# Side-chain changes in a minibinder against a Proteus mirabilis DUF943 family protein

The target was a DUF943 family protein from Proteus mirabilis.

Target sequence: TYTTSILVEDFTITDYGKIIWWKNNQDVLDKKYDLFKNKNSLFLISIWNYGDGYLEEGKYDRLCFTEIKSNKKCIEKDKVMSIMYSLNEEEIRIGNSAYIKDKNGSFIKKDKDTNTTITVVPNA

Starting minibinder sequence: GFHVHRRRNPGFDANDPRYRRVLRRRLYRDDDDIYIYVFFNPRTGEYVVIIFIDDDVYVYRFRR

This is the structural model for those sequences.
Amino acid sequence: TYTTSILVEDFTITDYGKIIWWKNNQDVLDKKYDLFKNKNSLFLISIWNYGDGYLEEGKYDRLCFTEIKSNKKCIEKDKVMSIMYSLNEEEIRIGNSAYIKDKNGSFIKKDKDTNTTITVVPNA
Amino acid sequence: GFHVHRRRNPGFDANDPRYRRVLRRRLYRDDDDIYIYVFFNPRTGEYVVIIFIDDDVYVYRFRR
């Protein structure tokens, strides 16, 4: 099991824009940080807004990175999106919405009440 | 551009052929995004429970 946190400057863009961003940046990130080196079928990538940068832990619930040798080792929990890999399935989560790949590589939105399909990402 | 923080979990290899995934569930809570996976070894009776809470991962093992 493997967890990666990526801090970005969020443009407050739509679900569509966030998925496009991931598609455009995942290869560069993988090349630089070897994101997919772990061949286990279960790992999580979380993308957080960098915001005001690293802060002290404080009295509020913040995400803290113990590998940082500073009391300013935390960020505000402003999640942009997450990508969960499970048994070779890729699921993108943005807020309460979930997106999975179809057979053509496009991400489609899952709906808990219906199987409504919305094509969010154009063909690469 | 990017700040990347990577954590290796010491717990469990999800591709281990001795174990079968018997549960996959996501829970939505106010501030938390929680994923739960349960794996079972039919030969030993061992369960492995993996819980993701935000960027934290917890692994529990028990046998019946």

All structures and effects on binding were computed rather than measured, and these predictions may be mistaken.

## The face formed by binder strands 3 and 4

Round 1 combined Y37F in strand 3 with D55E in a loop, and predicted affinity rose over that of the starting design. Binder F37 lacked the tyrosine hydroxyl but lay against the same target residues, L42, M84 and S86. Binder D55 had touched target T3 and L63 and hydrogen-bonded to S5. The longer E55 kept the S5 and L63 contacts, bonded to T3 through its backbone, and also reached target S46 with a hydrogen bond and W48 by packing. That reach may have helped, although the two changes were not separated here. Both were carried forward, and this variant became the reference, the best design so far.

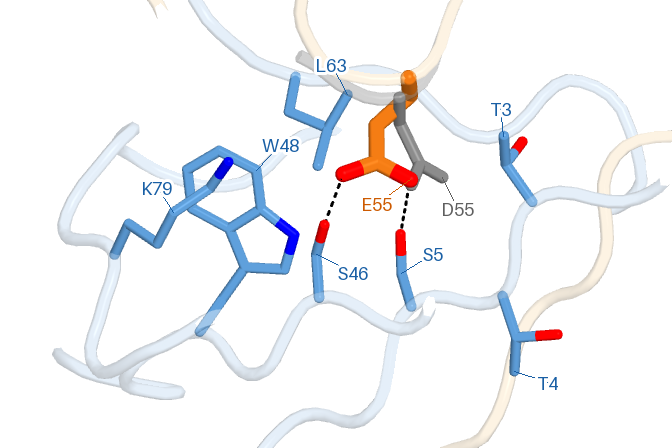
Binder change D55E, with the old side chain in gray, the new one in orange and target residues, including T3, S5, S46, W48 and L63, in blue. Throughout, dashed lines are the polar contacts of just the one model drawn; some don't hold up in repeat predictions, and the text doesn't count them.

In round 2, F52I in strand 4 lowered predicted affinity. The binder's phenylalanine had spanned target T1, T3, L42, L44 and M84, whereas isoleucine only grazed L44 and M84. A backbone hydrogen bond from binder F12 to target S41 also disappeared. Hydrophobicity alone seemed insufficient for a patch this broad, which the larger, flat ring could cover. F52 was kept.

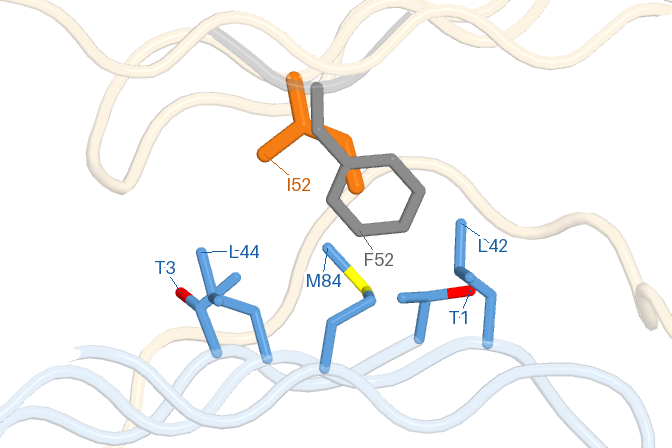
Binder change F52I beside target T1, T3, L42, L44 and M84.

## Binder strand 2

Predicted affinity increased in round 3 with R21L. Both the old and the new side chain rested on target L87, and the only difference elsewhere was that binder N15 lost its contact with target N40. No new contact accounted for the gain, but leucine plausibly offered a nonpolar neighbour a better match than charged arginine had. The L21 variant became the reference.

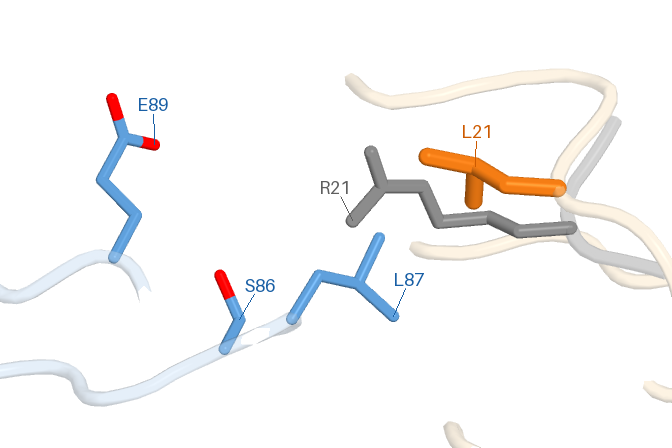
Binder change R21L near target S86, L87 and E89.

Round 4 introduced Y28Q, which left predicted affinity about the same. The binder's tyrosine had lain against target R93, A98 and K112, while glutamine made only glancing contact with G95 and N96. Binder R26 also lost its packing and salt bridge with target E91. These contacts apparently contributed little on balance, and the reference was unchanged.

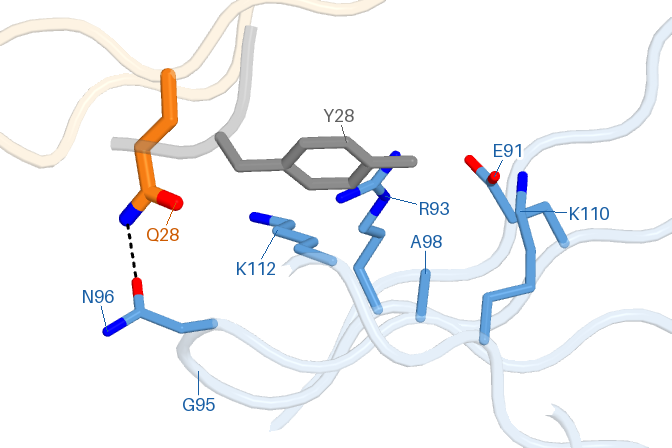
Binder change Y28Q among target residues including R93, G95, N96, A98 and K112.

## Binder strand 1 and the surrounding interface

With H5R in round 5, predicted affinity fell. Binder H5, in strand 1, had paired its backbone with target S5, nestled among L7, Y54, F65, E67 and I68, and hydrogen-bonded to Y54 and E67. Arginine preserved the backbone pairing and the bond to Y54, but lost the bond to E67 and the packing against L7 and Y54. Elsewhere, binder R6 lost its hydrogen bond to target T4. The site appeared to suit a compact polar ring better than a long cation, despite the nearby glutamate, and H5 stayed.

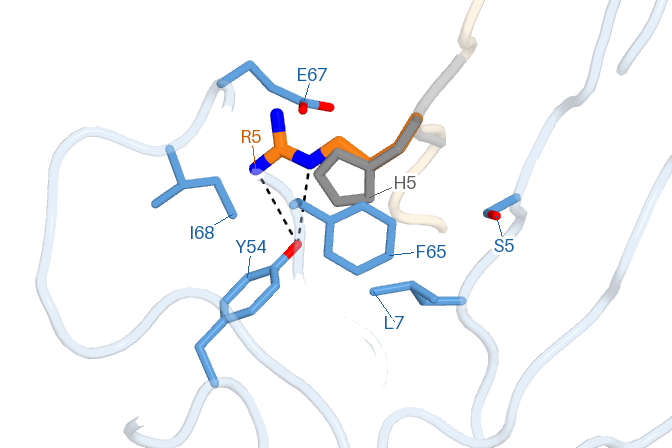
Binder change H5R with target S5, L7, Y54, F65, E67 and I68.

Round 6 paired H5Q with R24Y in strand 2, and predicted affinity decreased. Binder Q5 retained the backbone pairing and touched target F65 and I68, but no longer engaged L7, Y54 or E67. Nearby, binder H3 lost its own hydrogen bond to target Y54. At binder position 24, a salt bridge with target E89 gave way to a hydrogen bond with E91. The result was consistent with a preference for histidine at position 5, though either change could have been responsible. Neither was retained.

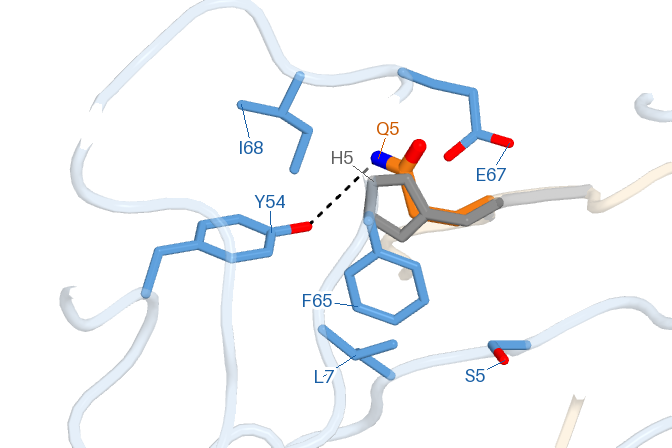
Binder change H5Q facing target S5, L7, Y54, F65, E67 and I68.

A14W, in the loop after strand 1, reduced predicted affinity in round 7. The binder's alanine had touched only target L42. Tryptophan spread across target N40, S41, L42, S86 and L87 and hydrogen-bonded to the N40 backbone, while binder R26 and Y28 lost packing against target E91 and R93, respectively. The richer local contacts did not explain the decrease, though fitting so large a ring may have strained the loop or shifted the binder. The reference kept A14.

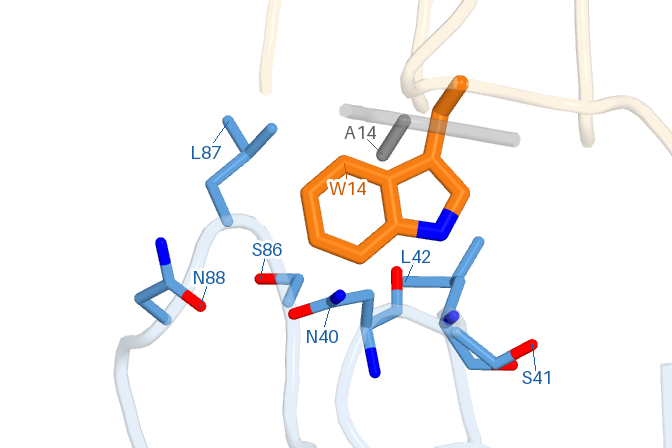
Binder change A14W beside target N40, S41, L42, S86, L87 and N88.

Round 8 brought together H3N in strand 1 and R26P in strand 2, with no appreciable shift in predicted affinity. Binder N3 kept the backbone pairing and packing with target L7 but gave up the histidine's contacts with Y50 and Y54. Binder R26 had formed a salt bridge with target E91 while lying close to the positively charged R93 and K110, and proline scarcely reached any of them. Binder Y28 gained hydrogen bonds to target E91 and K110. Relief of charge repulsion may have offset the losses, or both changes may have been nearly neutral. The pair was not adopted.

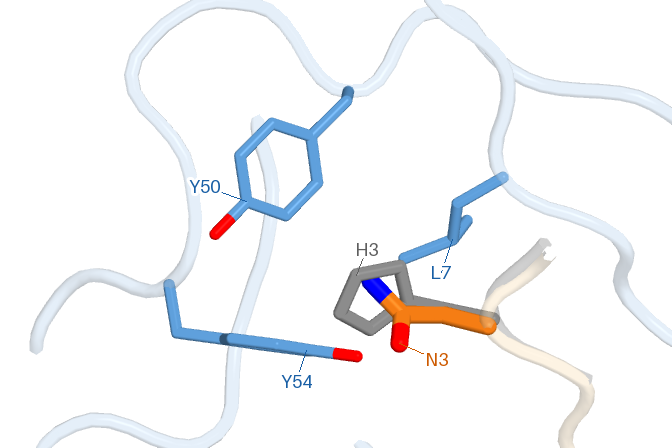
Binder change H3N next to target L7, Y50 and Y54.

In round 9, R7I in strand 1 and I50A in strand 4 were made together, and predicted affinity fell sharply. Binder I7 still paired with the backbone of target T3 but lacked the arginine's hydrogen bond to the C64 backbone. Binder I50 had rested against target L42, which alanine hardly reached. The hydrogen bond from binder N9 to target T3 and the salt bridge from binder D54 to target K77 were among the other losses. A polar contact and a hydrophobic one were thus weakened at once, and this round alone could not apportion the cost. Both changes were dropped.

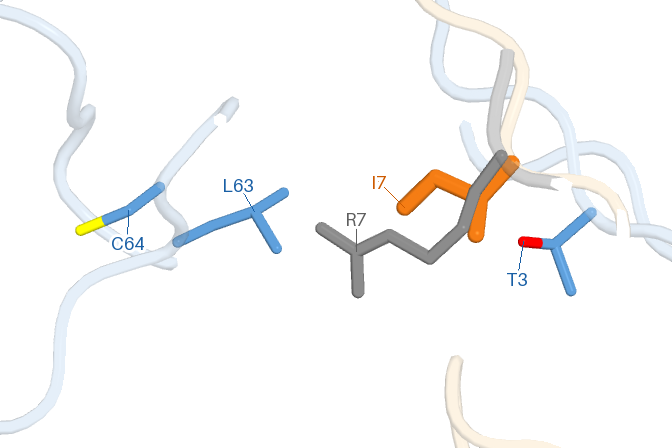
Binder change R7I with target T3, L63 and C64.

Predicted affinity held roughly steady in round 10 with Y28D in strand 2. The binder's aspartate formed a salt bridge with target R93 in place of the tyrosine's packing against R93, A98 and K112. Meanwhile, binder R26 lost its salt bridge with target E91. Taken with the glutamine variant, this suggested that position 28 tolerated quite different chemistries. Y28 remained in the reference.

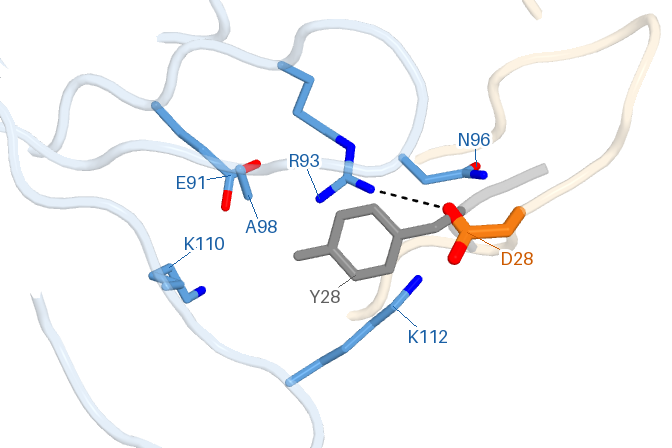
Binder change Y28D among target residues including E91, R93, A98 and K112.

Round 11 combined L21Y in strand 2 with the reversion F37Y in strand 3, and predicted affinity decreased. Binder position 21 still touched target L87, and position 37 still lay against target L42, M84 and S86, so the direct contacts offered no explanation. Each change placed a hydroxyl near nonpolar target side chains, where shedding water without gaining a hydrogen bond could have been costly. Their separate effects were unresolved, and L21 and F37 were kept.

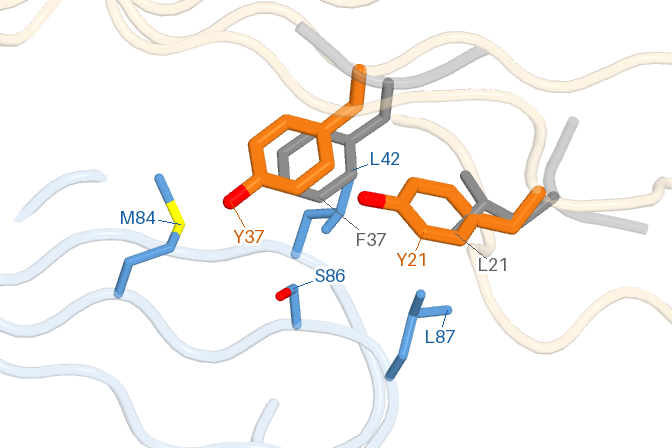
Binder changes F37Y and L21Y against target L42, M84, S86 and L87.

## The pairing with the target's N-terminal strand

Round 12 tested R7I alone, and predicted affinity fell. As before, the binder's backbone pairing with target T3 survived while the hydrogen bond to the C64 backbone was lost, along with the links from binder N9 to target T3 and from binder D54 to target K77. An isoleucine side chain cannot donate a hydrogen bond, which probably mattered here. The decrease was smaller than in round 9, implying that I50A had added a penalty of its own, at least alongside I7. The reference retained R7.

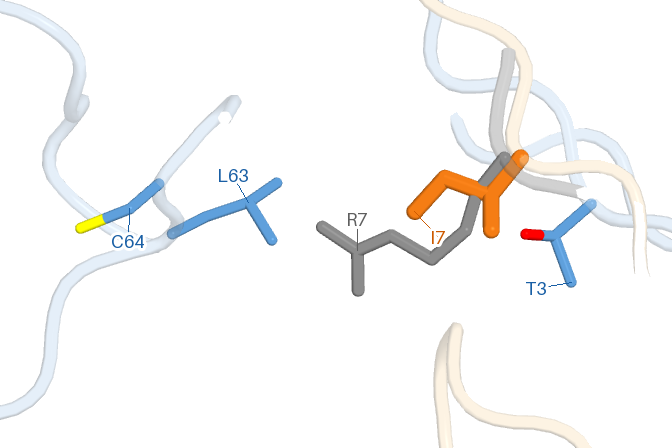
Binder change R7I beside target T3, L63 and C64.

A decrease in predicted affinity followed N9E in round 13. Binder N9, at the end of strand 1, had paired with the backbone of target T1 and hydrogen-bonded to T3. Glutamate preserved only the backbone pairing. The short, neutral amide, able to both donate and accept hydrogen bonds, seemed better suited to this spot than a longer carboxylate. The change was set aside.

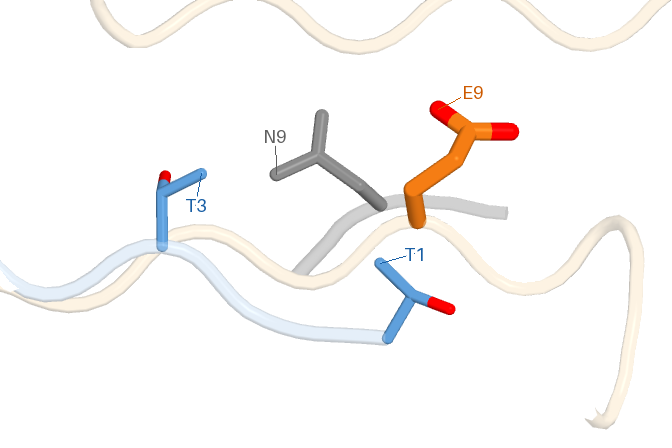
Binder change N9E next to target T1 and T3.

In round 14, R6L lowered predicted affinity. The binder's arginine had lain along target Y2 and T4 and hydrogen-bonded to T4 and to the backbones of Y33 and D34, at the end of a helix. Leucine kept only the Y2 contact, and binder N9 lost its bond to target T3. Those hydrogen bonds apparently outweighed any repulsion between the arginine and nearby target K37. R6 stayed in place.

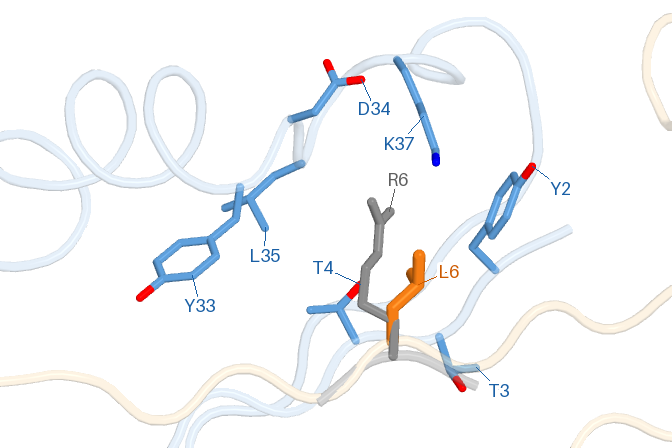
Binder change R6L with target residues including Y2, T4, Y33, D34 and K37.

Round 15 introduced R7Y, and predicted affinity decreased. The binder's tyrosine maintained the pairing with target T3 but hydrogen-bonded to the backbone of T66 instead of C64. Binder N9 again lost its bond to target T3. Since both isoleucine and tyrosine forfeited that bond and the one to C64, the particular reach and geometry of arginine seemed to count for more than simply having a polar partner. The reference was unchanged.

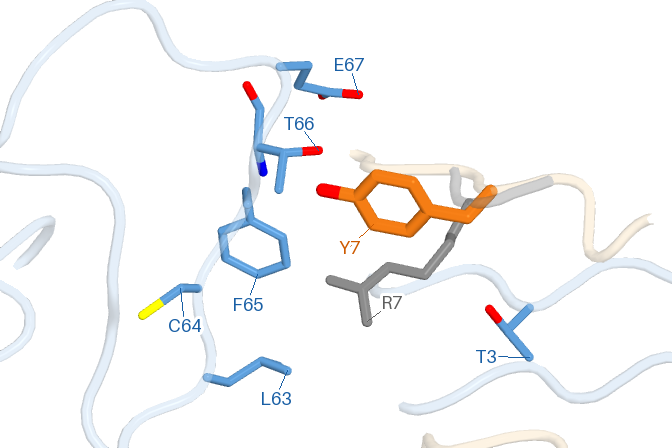
Binder change R7Y near target residues including T3, C64 and T66.

## The binder's N-terminal loop and strand 2

F2L, in round 16, made little difference to predicted affinity. Binder F2 had touched target I6 and V8 on the N-terminal strand as well as the helical residues W21 and L29. Leucine reached only I6 and V8. A smaller hydrophobic side chain therefore appeared adequate in this loop, with the helix contacts adding little. F2 was kept.

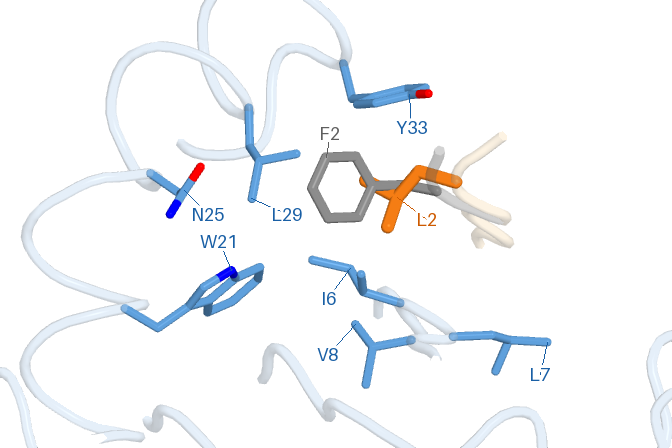
Binder change F2L among target residues including I6, V8, W21 and L29.

With R26Y in round 17, predicted affinity rose. The binder's arginine in strand 2 had formed a salt bridge with target E91, but had also held a positive charge near target R93 and K110. Tyrosine gave up the salt bridge and lay against R93 as a neutral ring. Elsewhere, binder R24 gained a hydrogen bond to target S86 and the backbone of binder D31 gained one to target K77, while binder Y28 lost contact with target R93 and K112. Removing repulsion while preserving packing was a plausible reason for the gain. Proline in round 8 had also removed the charge, but it packed poorly and came with a second change. The Y26 variant became the reference.

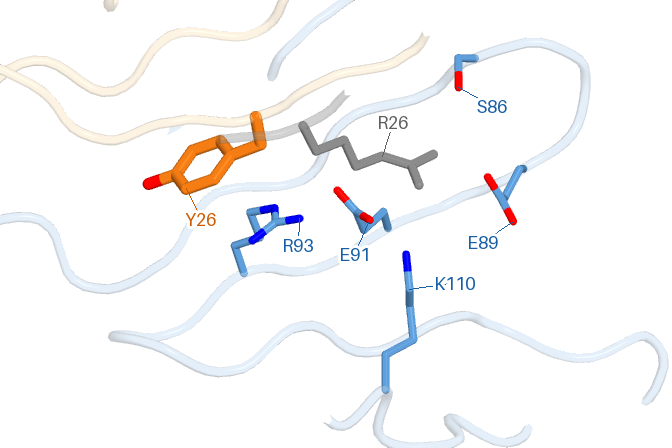
Binder change R26Y beside target S86, E89, E91, R93 and K110.

## The interface as a whole

The best design overall carried R21L, R26Y, Y37F and D55E, and its predicted affinity was far higher than that of the starting design. Its interface was modelled with confidence.

Final minibinder sequence: GFHVHRRRNPGFDANDPRYRLVLRRYLYRDDDDIYIFVFFNPRTGEYVVIIFIDEDVYVYRFRR

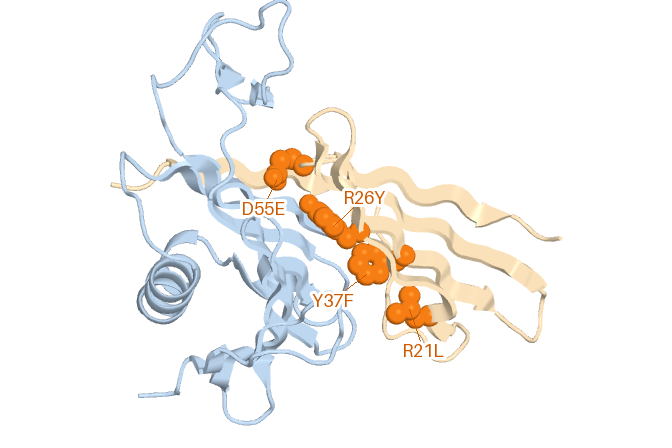
The whole final complex, with the target in pale blue, the binder in pale orange and the side chains that differ from the start as orange spheres.

The predictions favored a binder whose first strand paired with the target's N-terminal strand and reinforced that pairing with specific polar side chains. These were histidine at binder position 5 for target Y54 and E67, arginine at 6 for target T4 and the Y33 and D34 backbones, arginine at 7 for the target C64 backbone, and asparagine at 9 for target T3. Every variant altered at these positions had lower predicted affinity, even where backbone pairing survived.

Across target L42, L44, M84 and L87, the predictions favored nonpolar side chains: phenylalanine at binder position 52, leucine at 21 and, on evidence from paired changes, isoleucine at 50 and phenylalanine at 37. Glutamate at binder position 55, reaching target S5 and S46, was likewise supported only as part of a pair. Beside target R93 and K110, a neutral aromatic residue at binder position 26 was preferred to arginine, while positions 2 and 28 tolerated the alternatives tried. The predictions argued against shrinking the hydrophobic side chains of strand 4, disturbing the side-chain hydrogen bonds at binder positions 5, 6, 7 and 9, and putting a bulky ring in place of the small alanine at position 14.